# A nanobody on the helical face of a DUF4242 protein

The surface we are looking at is formed by two helices and their neighbouring loops, with a hydrophobic centre and a charged rim. It belongs to a DUF4242 domain-containing protein from Ramlibacter tataouinensis, and our binder is a nanobody.

The target sequence: MALFVIEREFAEQLELTADSVRLVSKINAETGVHWLFSFLSADKKKTYCLYEAPNAEAIREAARRANVPADVIVEVSEFRPESLV

The starting nanobody: DVQLVESGGGLVQPGGSLRLSCAASESSVSTHTMAWYRQGPGEQRELVAVIFSSGSIEYADSVKGRFTISRDNAKNMVYLLMSNLRPEDTAVYYCNRLLLPPWGQGTQVTVSS

Computed backbone of the complex, before any changes:
């Protein structure tokens, strides 16, 4: 499992409901990915989502099933200022 | 540019049945999560039933045991069989892929004594 940031750009402002979150969680479980959290842009048209996944293809499959963009997928690692010697 | 066209709505008495159809213009319904939503007068659109690409199915509590979602991958169709209909089931019904517009025109279901 590796850590990924996914950039998603939406044509209209994003409106999430508890139902949409639950359904996305089901899809993520079926595809082997785990949604940790997201940042939402101020205009509500862009998200930056942090995921755990085996690879980017699992993220693309989850996105396809959920009908959400996965415009950029970048493997990342956490970097905190206090972690530097 | 996926087009989803709903049909099969109508006027029915309480306790009656209807089958709604959803025709998809381009994509295989087997590769996407497909859902039925409904919107009553002055109400927000609510999720009714979901069929996941895995074949897993979920229903809203208000329709469990009365509604059945299914799909025909060869015909690129999704169905909602509605049984034992109640006046509170009166709404415009929409099919969509999960989460995002565009919404079709929907198909009106009216349950009236």
């Amino acid at each position: 499992m590796a850590l990924f940031v996914i950039e998603r750009e939406f044509a209209e402002q994003l409106e999430l409901t508890a139902d949409s979150v639950r359904l996305v969680s089901k899809i993520n479980a079926e595809t082997g990915v785990h949604w940790l959290f997201s940042f939402l842009s101020a205009d509500k048209k862009k998200t930056y989502c942090l995921y755990e996944a085996p690879n980017a293809e699992a993220i693309r499959e989850a996105a396809r099933r959920a009908n959400v963009p996965a415009d950029v997928i970048v493997e990342v690692s956490e970097f905190r200022p206090e972690s530097l010697v | 540019d996926v087009q989803l066209v709903e049909s099969g709505g109508g006027l029915v008495q309480p306790g009656g049945s209807l089958r709604l159809s959803c025709a998809a213009s381009e994509s295989s319904v087997s590769t996407h999560t497909m859902a039925w939503y409904r919107q009553g007068p002055g109400e927000q659109r609510e999720l009714v039933a979901v069929i996941f690409s895995s074949g897993s199915i979920e229903y809203a509590d208000s329709v469990k045991g009365r509604f059945t979602i299914s799909r025909d991958n060869a015909k690129n169709m999704v169905y909602l069989l509605m049984s034992n209909l109640r006046p509170e089931d009166t709404a415009v019904y929409y099919c969509n892929r999960l989460l995002l517009p565009p919404w079709g025109q929907g198909t009106q279901v009216t349950v009236s004594s």

Numbering runs sequentially along each chain, without an antibody scheme. All structures and effects here come from computation, and none has been measured experimentally. Edits are always in the binder, and each mutant is compared with its parent, the best design up to that point.

## 1. Positions 98 and 100

We begin in CDR3, with L to W at both position 98 and position 100. These leucines rest on the target's L23 and A66, and on its F10, respectively.

The mutant underperforms badly in silico. No reliable binding arrangement emerges, so we cannot describe new contacts. Two bulky indoles may be more than this surface can accommodate.

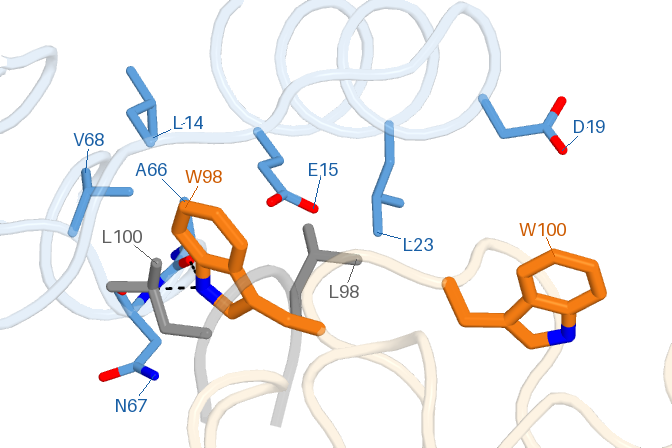
L to W at positions 98 and 100 near L23 and A66, with old side chains gray, new ones orange and target residues blue. Only one of the repeated predictions is pictured each time, with dashes for its possible hydrogen bonds; only those that persist from model to model count as bonds in the text.

## 2. Position 97

Next comes R to S at position 97, where the arginine lies against the target's N67 and hydrogen-bonds to it.

Computed binding goes up, and this becomes the parent. Serine keeps both interactions, and the binder's H32 gains a hydrogen bond to N67. A small polar group seems sufficient, and shedding positive charge may help near the target's R64 and R65.

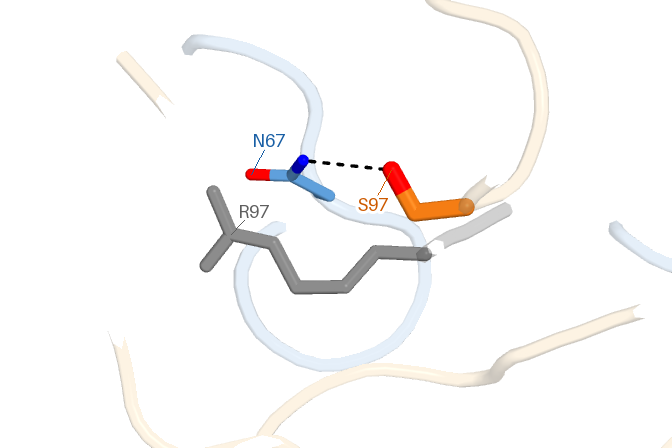
R to S at position 97, beside the target's N67.

## 3. Positions 53, 99 and 100

Here we have S to G at position 53 and L to I at positions 99 and 100. The old residues touch the target's R65, its S20 and V24, and its F10, respectively.

This mutant ranks lower. G53 has no stable partner, I99 sits on the target's L16 and S20, and I100 leaves F10, only grazing N67 and V68. Lost packing is a plausible cause, though we cannot single out an edit.

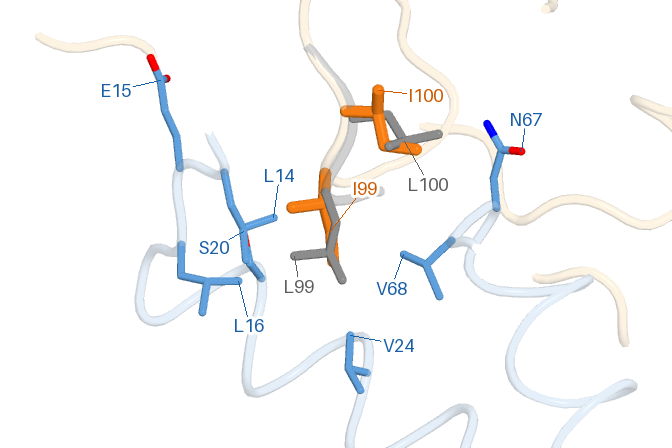
L to I at positions 99 and 100, with target residues including L16, S20 and V24.

## 4. Position 52

Now take F to Y at position 52, in CDR2. The phenylalanine covers the target's L23, K26 and I27.

The ranking is essentially unchanged, so we keep the parent. Tyrosine covers the same residues, suggesting that the ring does the work and the hydroxyl adds little.

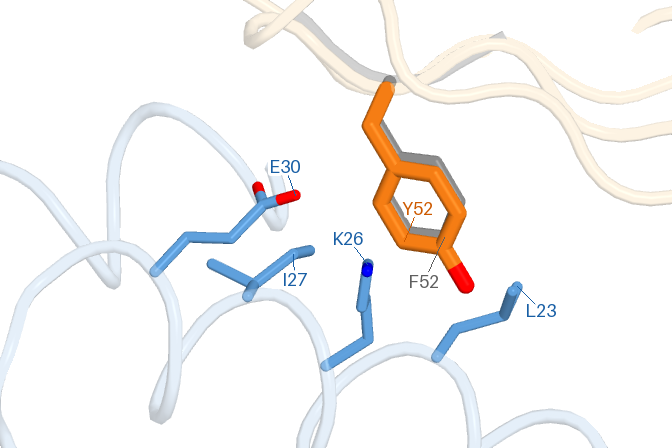
F to Y at position 52, against the target's L23, K26 and I27.

## 5. Positions 54 and 100

This mutant pairs S to G at position 54 with L to D at position 100. The serine hydrogen-bonds to the target's E30, and the leucine leans on its F10.

Computed binding drops sharply. G54 merely brushes the target's R65, and D100 finds no lasting contact. Both original interactions are gone, and a carboxylate is probably a poor partner for an aromatic ring.

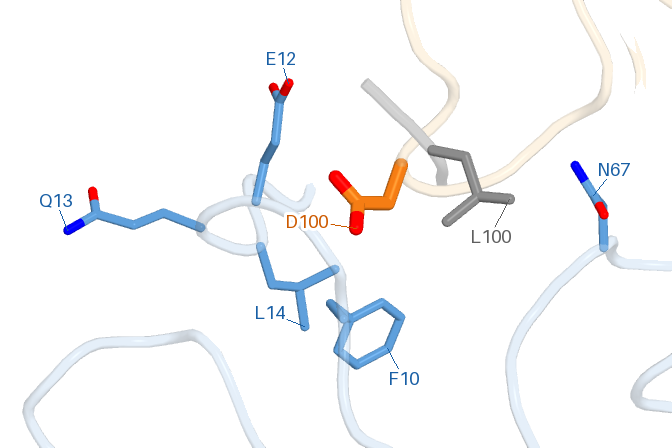
L to D at position 100, near the target's F10, E12 and L14.

## 6. Positions 32 and 100

Consider H to Y at position 32, with L to I at position 100. The histidine touches and hydrogen-bonds to the target's N67, while the leucine meets F10.

The pair ranks level with the parent, which stays. Y32 still touches N67, without the hydrogen bond, and this time I100 holds on to F10. Isoleucine can apparently serve there, and the histidine's bond looks dispensable.

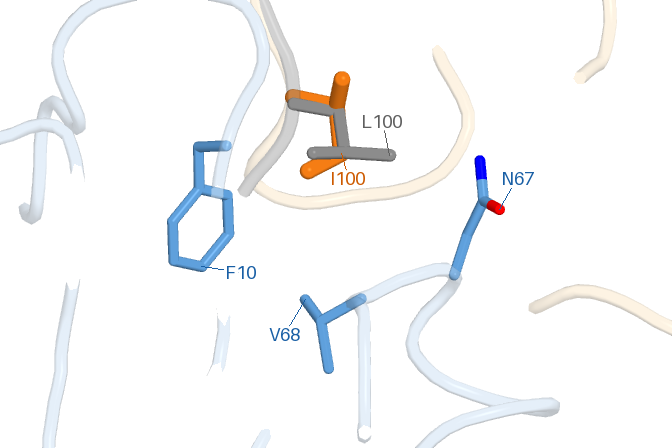
L to I at position 100, with the target's F10, N67 and V68.

## 7. Positions 31 and 98

The edits are T to G at position 31 and L to Q at position 98. The threonine contacts the target's R64, and the leucine its L23.

Computed binding hardly moves, and neither edit is kept. G31 only skims R64 and R65. Q98 turns to the target's N67, while the binder's L99 takes over L23 and gains a backbone hydrogen bond to S20. That handover may explain why a polar residue is tolerated at 98.

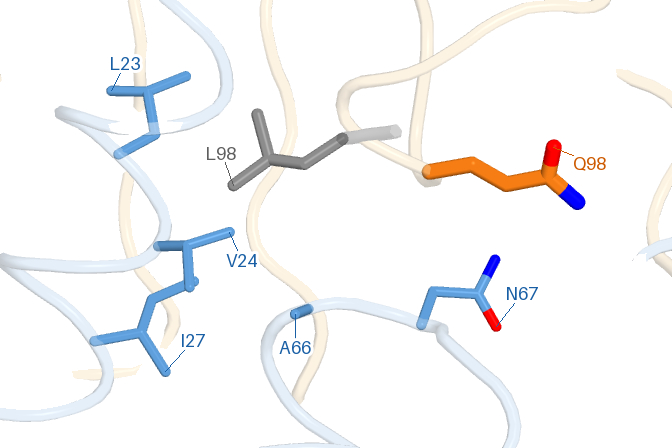
L to Q at position 98, with the target's L23, A66 and N67.

## 8. Positions 31 and 33

In CDR1 we have T to D at position 31 and T to V at position 33. T31 touches the target's R64, and T33 hydrogen-bonds to the backbone of R65 through both side chain and main chain.

The mutant outperforms its parent in silico, and both edits carry forward. V33 keeps the main-chain bond and adds packing on the target's I27, while D31 lies loosely near R64 and R65. Hydrophobic contact and complementary charge could each contribute.

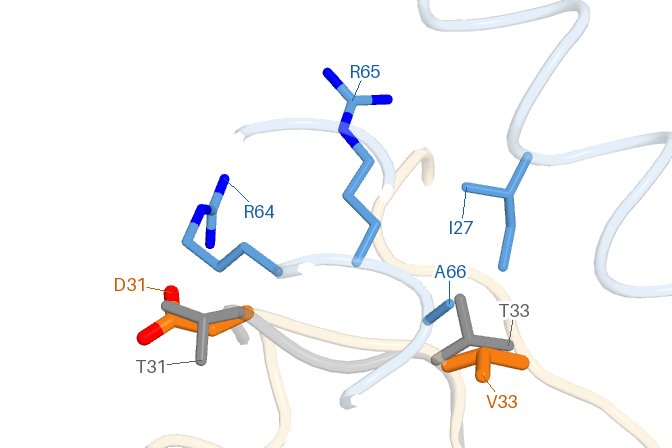
T to D at position 31 and T to V at position 33, near the target's I27, R64 and R65.

## 9. Position 101

What about P to S at position 101? The proline sits against the target's E12.

We see no real change in rank, and proline stays. Serine makes only a glancing contact with the target's N67, while the binder's L98 and L99 pick up S20 and L16. The E12 contact appears replaceable.

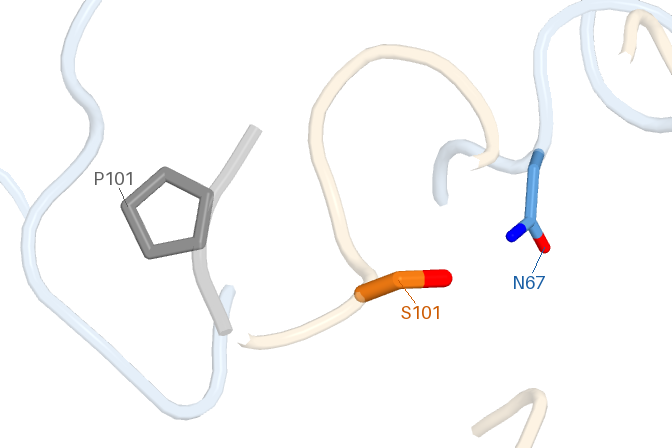
P to S at position 101 near the target's N67, with the old binder overlaid on the new pose.

## 10. Positions 50 and 101

Now V to M at position 50 accompanies P to K at position 101. The valine touches the target's L23, and the proline its E12.

This combination ranks much lower and yields no dependable model of the complex. Methionine might crowd L23, or lysine might disturb the loop, but we have no contacts to decide the matter.

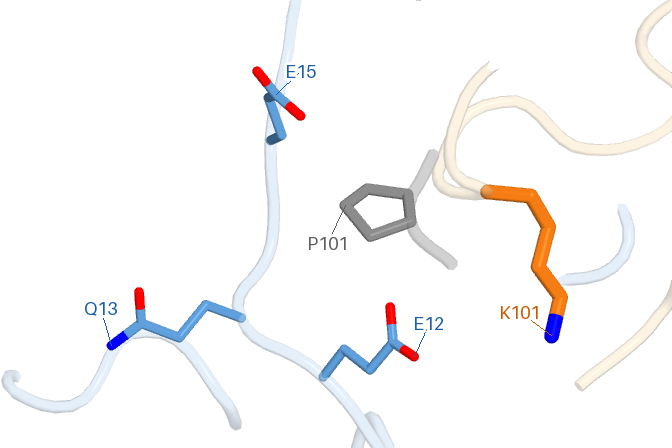
P to K at position 101, near the target's E12, Q13 and E15.

## 11. Positions 52, 54 and 98

Here are F to Y at position 52, S to D at position 54 and L to I at position 98. On the target, F52 covers L23, K26 and I27, S54 bonds to E30, and L98 meets L23, V24 and A66.

Together they are expected to reduce affinity greatly. I98 retains the leucine's partners and adds V68 and a backbone bond to S20, but Y52 loses I27, and D54 puts a negative charge beside E30. Since tyrosine alone was neutral earlier, that repulsion is the leading suspect, though it is not isolated.

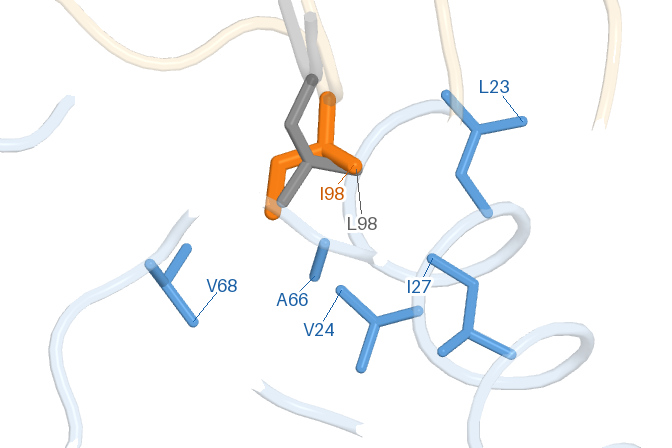
L to I at position 98, among the target's L23, V24, A66 and V68.

## 12. Position 33

We turn to V to Q at position 33. The valine rests on the target's I27 and makes a main-chain hydrogen bond with R65.

Computed binding falls steeply. Yet glutamine preserves both interactions and also reaches L23, so lost contacts are no explanation. A long polar amide probably fits this hydrophobic spot less well than compact valine.

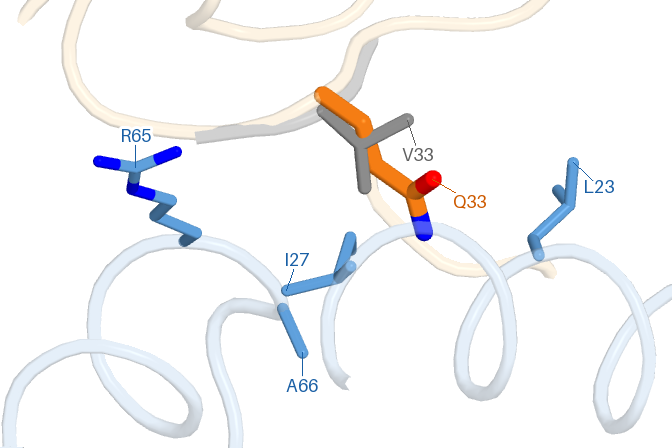
V to Q at position 33, with the target's L23, I27 and R65.

## 13. Position 31

Next is D to Y at position 31, where aspartate lightly touches the target's R64 and R65.

The mutant performs on a par with the parent in silico, so aspartate remains. Tyrosine lies against R64, and the binder's H32 bonds to that arginine's backbone. Negative charge seems optional here.

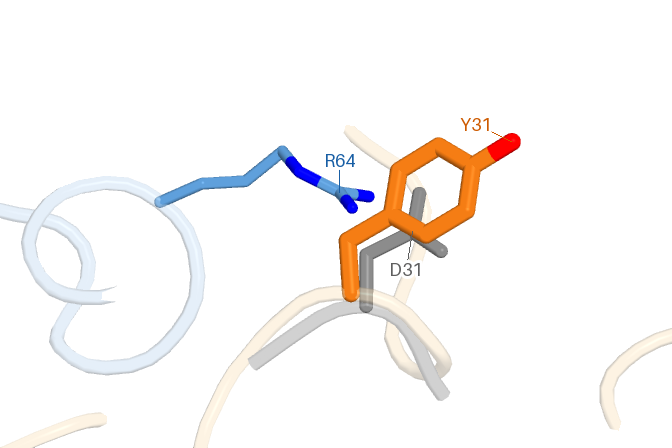
D to Y at position 31, beside the target's R64.

## 14. Position 58

Take E to S at position 58. This glutamate forms a salt bridge with the target's R22.

The edit is expected to reduce affinity. Serine has no consistent partner, and the binder's S56 also loses a hydrogen bond to the target's K26. Serine presumably lacks the reach and charge to engage this basic rim.

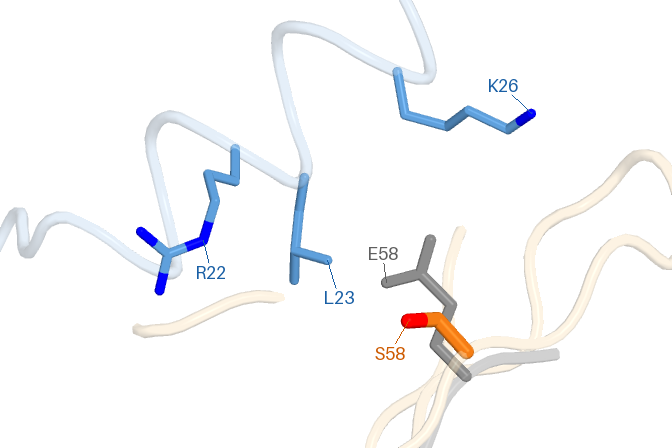
E to S at position 58, near the target's R22 and K26.

## 15. Positions 28, 98 and 99

This mutant combines S to T at position 28, L to N at position 98 and L to V at position 99. S28 has no regular contact, L98 covers the target's L23, V24 and A66, and L99 touches D19.

It ranks much higher and becomes the parent. T28 stays out of contact, and N98 moves to the target's N67. V99 takes over L23, V24 and A66, with backbone hydrogen bonds to S20 and A66, and the binder's S97 now bonds to N67 through the backbone. The rearranged loop seems to unite close packing with main-chain bonding, although no edit can claim the credit alone.

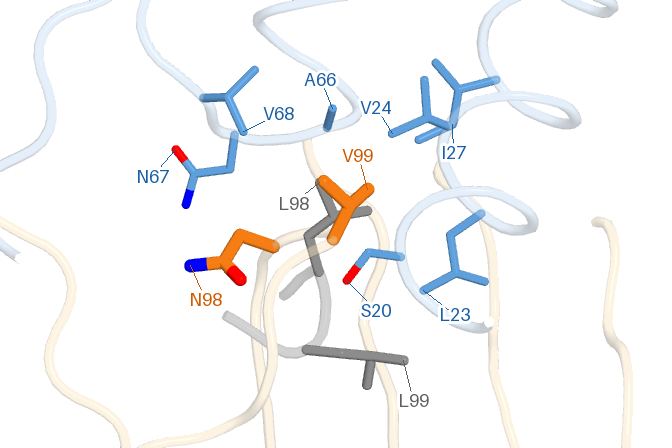
L to N at position 98 and L to V at position 99, near the target's L23, V24, A66 and N67, with the old binder overlaid on the new pose.

## 16. Positions 53, 97 and 99

Now we have S to N at positions 53 and 97, and V to F at position 99. The serines engage the target's R65 and N67, respectively, while the valine sits on L23, V24 and A66 and makes backbone bonds to S20 and A66.

The mutant underperforms by a wide margin in silico. The asparagines keep their partners, and F99 extends to I27, but the backbone bonds at 99 disappear. The larger ring may hold the loop too far out, though the asparagines could share responsibility.

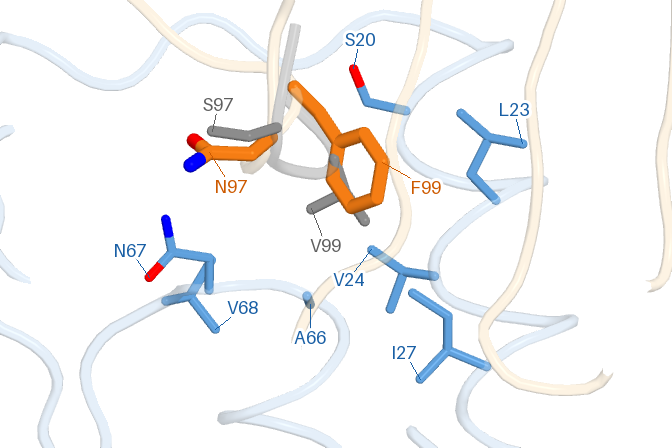
S to N at position 97 and V to F at position 99, with target residues including S20, I27, A66 and N67.

## The resulting design

Mutant 15 is the best overall. It carries T28, D31, V33, S97, N98 and V99, ranks far above the start, and has a confidently predicted interface.

Its sequence: DVQLVESGGGLVQPGGSLRLSCAASESTVSDHVMAWYRQGPGEQRELVAVIFSSGSIEYADSVKGRFTISRDNAKNMVYLLMSNLRPEDTAVYYCNSNVLPPWGQGTQVTVSS

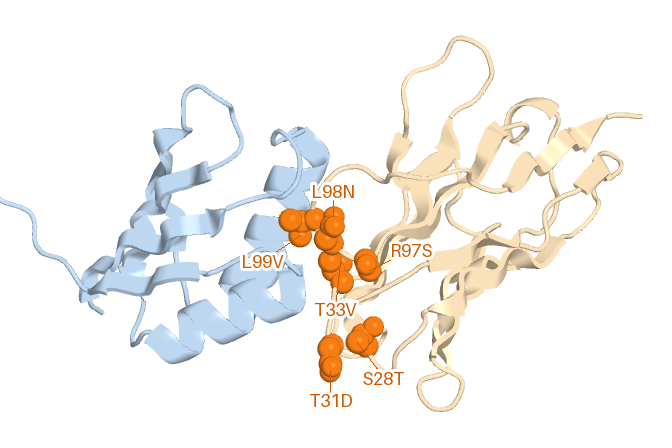
The whole complex, with the target pale blue, the binder pale orange and side chains that differ from the start as orange spheres.

So what does this target want? The predictions favor hydrophobic cover over its L23, V24, I27 and A66: compact valines at binder positions 33 and 99 and an aromatic ring at 52, supported by L47 and V50. They also favor backbone hydrogen bonds to the target's S20, R65, A66 and N67, and leucine or isoleucine at binder position 100 against F10.

Around that centre, they favor polar partners: S97 and N98 by the target's N67, S54 for its E30, and E58 for its R22. The binder's D31 forms a salt bridge with R64 in this model, though that position appears tolerant.

The predictions argue against glutamine at 33 and against losing the acid at 58. More tentatively, because these edits came in groups, they disfavor aspartate at 54 or 100, bulky aromatics at 98 to 100, and methionine at 50 combined with lysine at 101.